The target is a NIPSNAP family protein from Chloroflexota, and the sequence used here may be a single domain of it. Its site combines helical surface with neighboring strands and mixes charged and nonpolar side chains. The binder is an antibody Fv, numbered sequentially along each chain. All structures and changes in binding described here come from computation, not measurement.

Target sequence: MGGCGAARVTVRLDSAPPVWLYAPHRRQTKPDILGARPVIYDMRTYDIAVGQVPKYLEAVDKVGLKVREDHGIKLAGWYYTDIGTLNRVVHIWAYEDYAHYEKARAAFRSDPRWVNEYQPMTRGLILKQSTQMMNAAPFSPQP

Starting Fv: VH: EVKLHQSGAELVNPGASVKISCKAPGYTLTKLGSEWVKQRPGHGLEWIGEITGSFGSTNYNEKFKDKATFTADTSSNTAYMQLSSLTSDDSAVYYCAKFNYNYWGQGTTVTVSS VL: DIELTQSPSSMYASLGERVTITCKASQDVDGDLNWFQQKPGKSPKTLIYHSSILADGVPSRFSGSGSGQDYSLIISSLEFEDMGIYYCLQNWFVPLTFGGGTKLELK

Modelled complex:
Amino acid sequence: MGGCGAARVTVRLDSAPPVWLYAPHRRQTKPDILGARPVIYDMRTYDIAVGQVPKYLEAVDKVGLKVREDHGIKLAGWYYTDIGTLNRVVHIWAYEDYAHYEKARAAFRSDPRWVNEYQPMTRGLILKQSTQMMNAAPFSPQP
Amino acid sequence: EVKLHQSGAELVNPGASVKISCKAPGYTLTKLGSEWVKQRPGHGLEWIGEITGSFGSTNYNEKFKDKATFTADTSSNTAYMQLSSLTSDDSAVYYCAKFNYNYWGQGTTVTVSS
Amino acid sequence: DIELTQSPSSMYASLGERVTITCKASQDVDGDLNWFQQKPGKSPKTLIYHSSILADGVPSRFSGSGSGQDYSLIISSLEFEDMGIYYCLQNWFVPLTFGGGTKLELK
Repeated sequence: MGGCGAARVTVRLDSAPPVWLYAPHRRQTKPDILGARPVIYDMRTYDIAVGQVPKYLEAVDKVGLKVREDHGIKLAGWYYTDIGTLNRVVHIWAYEDYAHYEKARAAFRSDPRWVNEYQPMTRGLILKQSTQMMNAAPFSPQP
Repeated sequence: EVKLHQSGAELVNPGASVKISCKAPGYTLTKLGSEWVKQRPGHGLEWIGEITGSFGSTNYNEKFKDKATFTADTSSNTAYMQLSSLTSDDSAVYYCAKFNYNYWGQGTTVTVSS
Repeated sequence: DIELTQSPSSMYASLGERVTITCKASQDVDGDLNWFQQKPGKSPKTLIYHSSILADGVPSRFSGSGSGQDYSLIISSLEFEDMGIYYCLQNWFVPLTFGGGTKLELK
């Protein structure tokens, strides 16, 4: 509450209570403390072959987005670099929980459009990738 | 049961070329694509590359880009791999496949005479 | 190129045993990992694709799991017909690469 605008904020963590170990598959009885919903986010960061981001975007636009949407996966954001590390894409997908994540990923990855159209369109374009499973801060926009 | 049918065994001289065919009755190979795999005793399995799409986008393993050429004939629903400038290292069993559909050819043995 | 390290390179197991074969990728392949079985003198057969999806016609005693860099093939109750060599393949980065194989022998 105190509003000293120039002051450094020192964060002190209390001793670890048992409930701060929020495993992704554990339900919380009071979601208002840690957020309204246990929605999880899959952030995907790819380094794309030099000059090939437009080709990657085309595959996503024509095939990849629709396939994911049809399997209940919501786009939270999709971005590519303008300045800094070029030829990098970042895209974030929302899932209801880890059970949904596992089921939806199995479903869309076995979809014939993914297997026969999307994968061949994107093969060789992704040079490096990482993923991070995340929680939304209470103030984050919802998808 | 074998879902993809490959051309028969080849015995060839060094420096020659061979062309292996791969055909699937009832499966649209030239539309859905195929993978190509090399197997030698003691060397396991190696992915050579793939031909995809209706008119054949290709992805090659860099190791084989100067060795293998993929083509397809939509009128006969047949995919081809041509191996050129053959050496004894090219003696192997070669498979066409579509991994996710569990479609594999019976294999084509290529033997390059020493 | 992505290196896949299979463990063990060979093993013996009895009928009815639960068998686990592992495959470790040199970097995260996003679950795009396939498992194949090859019996002596035969073409390979796809067992699992995309780490956990059972290929058509494959018995339910086979299952796959894993994510990131670490993957497993599980045979819940080994049968005589399961003898052979098992290969993993990563399908995410070009070139696609196979593991070195795991030879599974009965007894």

The first mutant changes VL Leu96 to Pro in CDR-L3, where the leucine rests against the target's Arg123. Predicted affinity falls sharply, and no reliable pose emerges. Proline offers less reach and constrains the backbone, either of which could disturb the fit around the arginine.

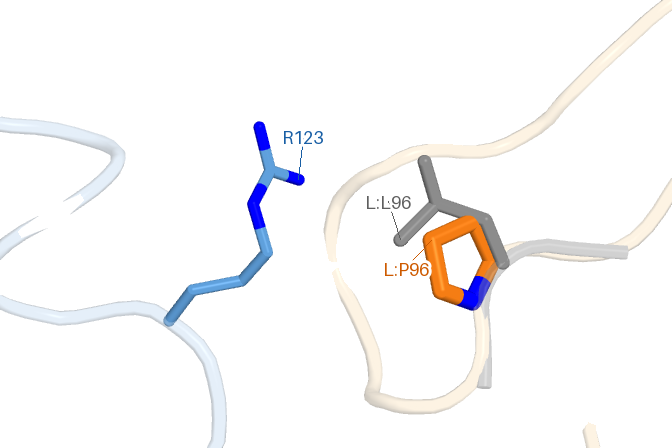
VL Leu96 to Pro, overlaid on the earlier pose beside Arg123, with the old side chain gray, the new one orange and target residues blue. In every panel, a dashed line is a polar contact in that particular model; the text goes by what most predictions agree on, which may be fewer bonds.

In the same loop, VL Trp92 lies against the target's Tyr46, Ile126 and Gln129. Changing Trp92 to Phe is expected to enhance affinity, and this mutant becomes the current lead. Phenylalanine keeps Ile126 and Gln129, although VL Asp30 loses a backbone hydrogen bond to target Arg109 and VL Ile53 leaves target Ala106. These losses do not explain the gain; the smaller ring may simply fit more easily.

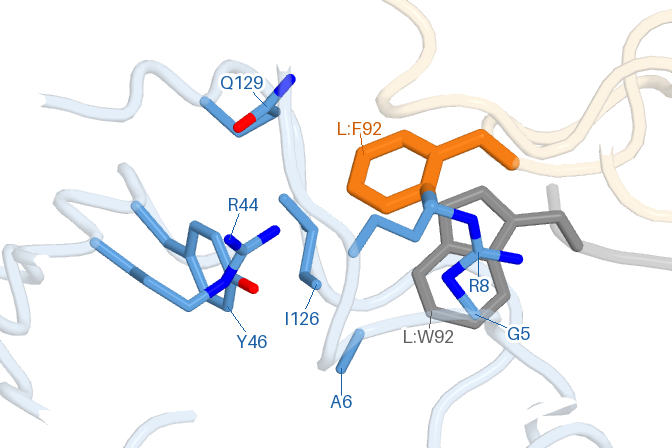
VL Trp92 to Phe, with target residues including Tyr46, Ile126 and Gln129.

VL Asp28 to Glu lengthens a CDR-L1 side chain that hydrogen-bonds to the target's Gln129. Predicted affinity is much lower than that of the current lead, and the complex cannot be modelled with confidence. Since the charge is unchanged, the extra methylene probably misplaces the carboxylate.

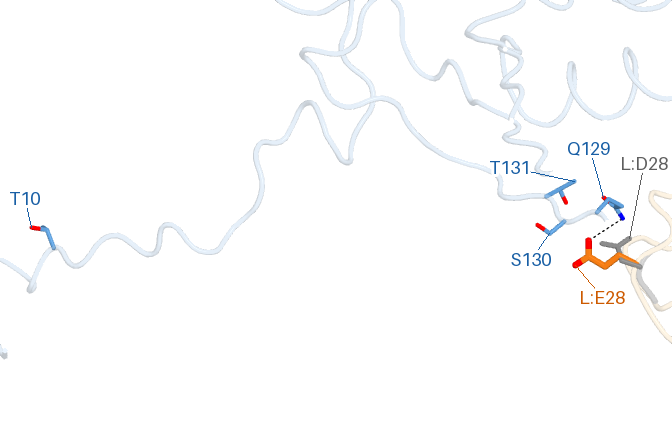
VL Asp28 to Glu, near target Gln129, Ser130 and Thr131.

Nearby, VL Asp30 forms a salt bridge with the target's Arg44. With Asp30 to Val, predicted affinity falls. Valine touches Gln129 instead, and the pose shifts. VL Asn91 and Phe92 gain hydrogen bonds to target Gln119 and Gly124, respectively, but VL Asp28, Gly31 and Asp32 lose theirs. Removing the charge appears to loosen the polar network of CDR-L1.

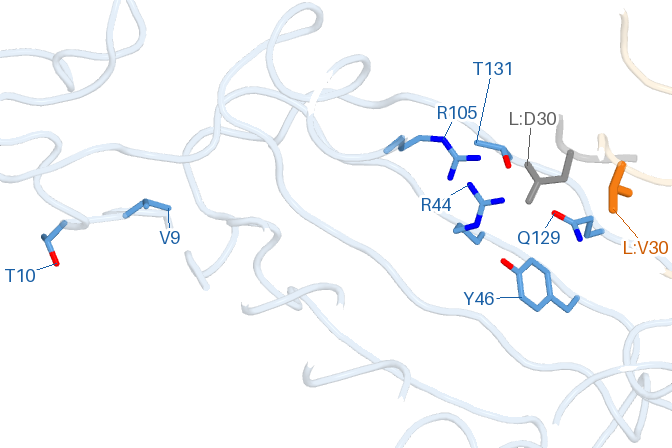
VL Asp30 to Val, among target Arg44, Arg105 and Gln129.

VL Phe93 to Glu replaces a CDR-L3 ring that covers the target's Ile126, Leu127 and Lys128. The mutation is expected to reduce affinity greatly, and it yields no dependable pose. Although a lysine is close, this patch probably suits a broad nonpolar surface better than a carboxylate, which is costly to strip of water.

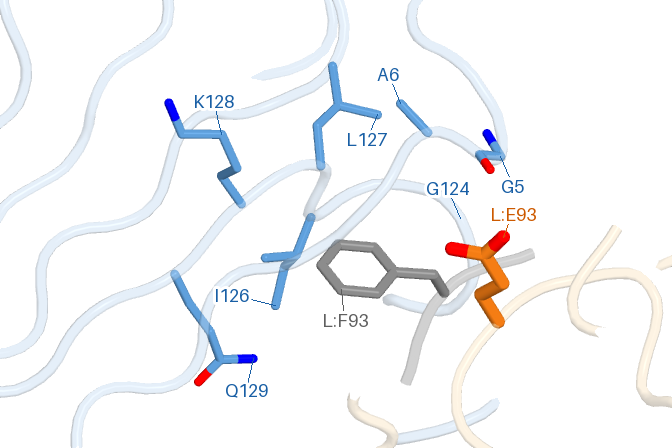
VL Phe93 to Glu, alongside target Ile126, Leu127 and Lys128.

Another mutant, VL Asp30 to Trp, alters the salt-bridge partner of target Arg44. Predicted affinity drops steeply, with no well-defined binding arrangement. Like valine, tryptophan cannot supply the negative charge, and its bulk may also crowd the site.

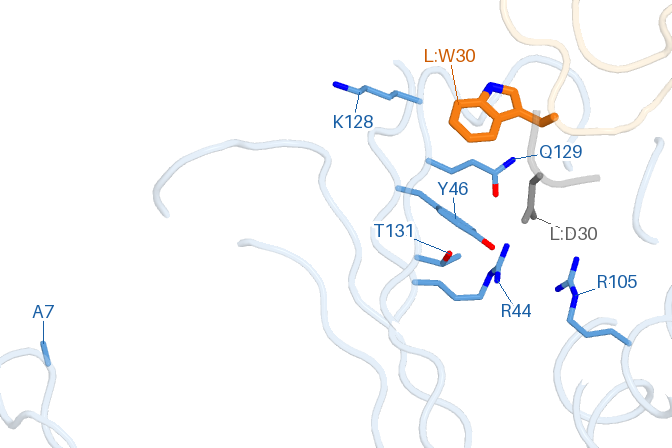
VL Asp30 to Trp, with target Arg44, Tyr46, Arg105 and Gln129.

In CDR-H1, VH Lys31 has no persistent contact with the target. On changing Lys31 to Gly, predicted affinity rises, and the mutant, which retains VL Phe92, becomes the current lead. Glycine only grazes target Glu117, but the pose shifts. VH Ser54 now hydrogen-bonds to Glu117, while VH Glu50 meets target Pro120 and VH Asn59 bonds to that proline's backbone. In exchange, VH Leu32 and Tyr101 stop packing against target Asn116, and VL Asn91 loses a hydrogen bond to Arg123. The benefit seems indirect: a smaller, more flexible residue may let neighboring CDR-H2 settle onto the target.

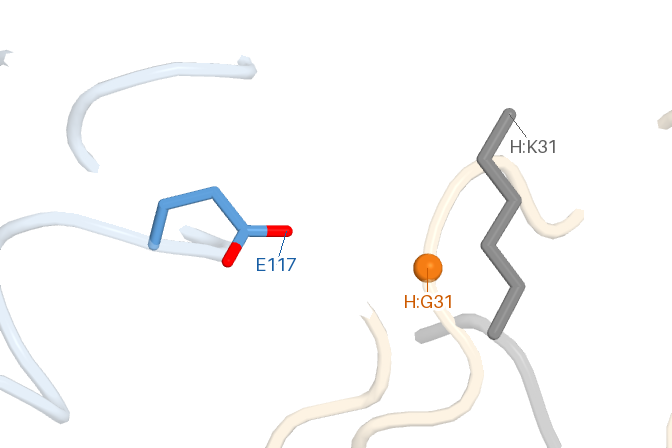
VH Lys31 to Gly, near target Glu117.

VL Leu96 to Phe enlarges the side chain lying against target Arg123. Relative to the current lead, predicted affinity is far lower. The ring still touches Arg123, and a little packing appears elsewhere, but VH Glu35 loses its salt bridge to that arginine. The VH Glu50 contact with Pro120 and the VH Ser54 bond to Glu117 also disappear. Together with the proline result, this suggests that leucine has the shape needed to hold Arg123 near its acidic partners.

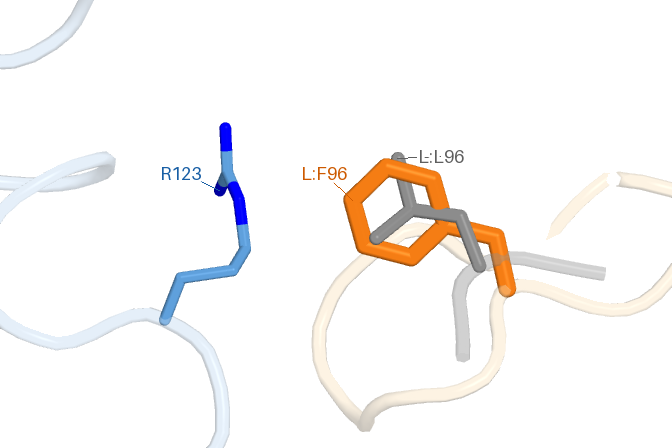
VL Leu96 to Phe, beside target Arg123.

VH Ser57, in CDR-H2, only brushes the target's Pro120 and Met121. Ser57 to Phe is expected to reduce affinity substantially. The ring does pack against both residues, while VH Glu50 loses contact with Pro120. That small loss hardly accounts for the size of the effect, but added nonpolar contact evidently need not improve a design.

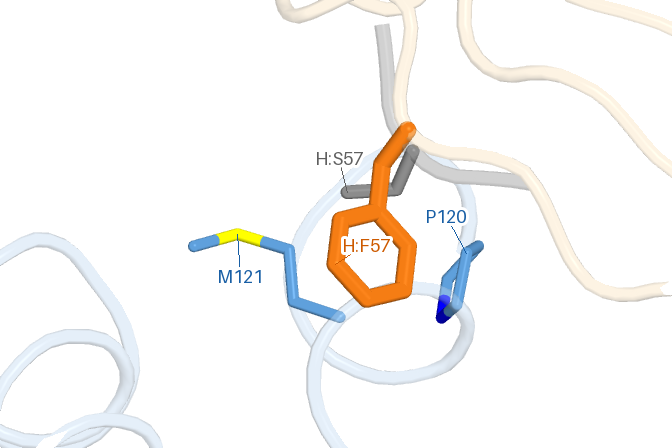
VH Ser57 to Phe, with target Pro120 and Met121.

VL Phe92 to Trp restores the original residue where the current lead contacts target Tyr46, Ile126 and Gln129. Predicted affinity falls a long way, and no convincing pose is found. Phenylalanine is thus preferred with either residue at VH position 31. Tryptophan could be placed in the starting complex, so the shifted pose may leave less room for it.

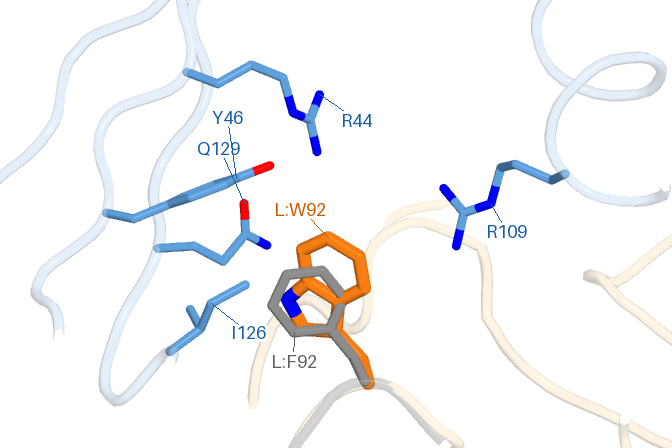
VL Phe92 to Trp, among target Tyr46, Ile126 and Gln129.

VL Val94 sits against the target's Arg123 and Gly124. For Val94 to Tyr, predicted affinity is markedly lower and the binding geometry is unresolved. Glycine allows a close approach to the target backbone, which probably leaves little space for a large ring.

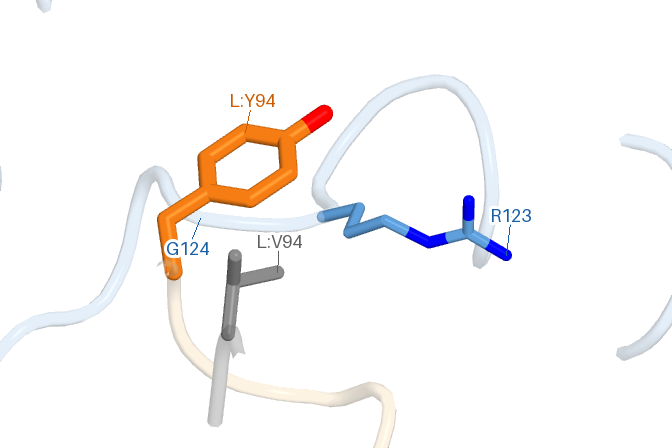
VL Val94 to Tyr, next to target Arg123 and Gly124.

VH Phe55 to Ile changes a CDR-H2 residue that leans on target Met121. Predicted affinity falls. Isoleucine makes no lasting target contact, and the Glu50, Ser54 and Asn59 contacts gained with VH Gly31 are lost, although VH Asn59 and VL Asn91 pick up contacts with Arg123. Aromatic rings pair well with methionine, and this one may steady the whole loop.

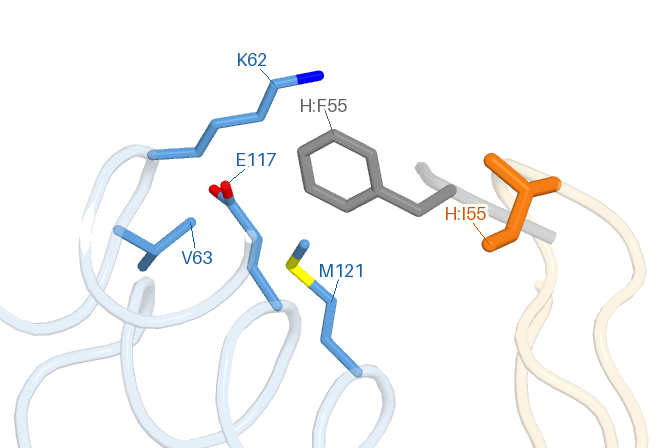
VH Phe55 to Ile, with target Lys62, Val63, Glu117 and Met121.

In the current lead, VL Asp30 forms salt bridges with target Arg44 and Arg105, plus backbone hydrogen bonds to Arg105 and Arg109. Asp30 to Glu is expected to reduce affinity severely, and the mutant has no trustworthy pose. Considered with valine and tryptophan, it implies that this position needs both a negative charge and a short side chain.

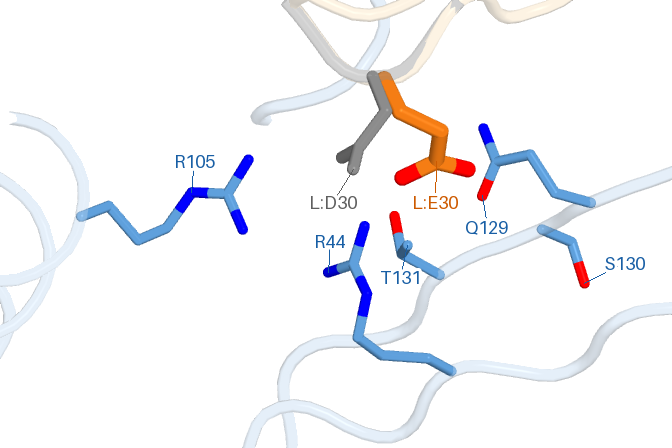
VL Asp30 to Glu, overlaid on the earlier pose near target Arg44 and Arg105.

VL Asp32 to Gln alters a residue that makes a salt bridge with target Arg109 and a hydrogen bond to Gln119. Predicted affinity is much lower, and the mutant cannot be placed reliably. Glutamine is both neutral and longer, so lost charge, poorer geometry or both could be responsible.

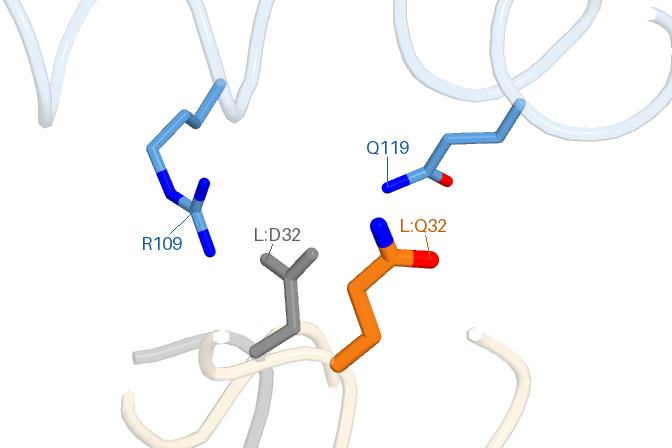
VL Asp32 to Gln, with target Arg109 and Gln119.

The best design overall carries VL Trp92 to Phe and VH Lys31 to Gly. Its predicted affinity is far higher than that of the starting Fv, though its modelled interface is only moderately certain.

Final Fv: VH: EVKLHQSGAELVNPGASVKISCKAPGYTLTGLGSEWVKQRPGHGLEWIGEITGSFGSTNYNEKFKDKATFTADTSSNTAYMQLSSLTSDDSAVYYCAKFNYNYWGQGTTVTVSS VL: DIELTQSPSSMYASLGERVTITCKASQDVDGDLNWFQQKPGKSPKTLIYHSSILADGVPSRFSGSGSGQDYSLIISSLEFEDMGIYYCLQNFFVPLTFGGGTKLELK

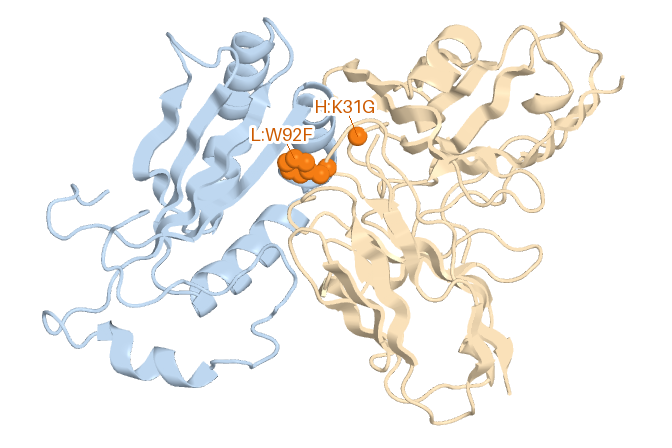
The final complex, with the target pale blue, the Fv pale orange and the mutated positions shown as orange spheres.

For this target, the predictions favor short acidic side chains in CDR-L1: VL Asp28 at target Gln129, Asp30 at Arg44 and Arg105, and Asp32 at Arg109. They favor phenylalanines at VL 92 and 93 over the patch around target Ile126. Target Arg123 is best met by the nonpolar VL Val94 and Leu96, with VH Glu35 and Glu50 supplying countercharge. In VH, glycine at 31, an aromatic ring at 55 against target Met121 and a small residue at 57 are preferred. The changes to avoid are lengthening or neutralizing the aspartates, putting charge at VL 93 or proline at VL 96, and introducing larger rings at VL 92, 94 and 96 or VH 57.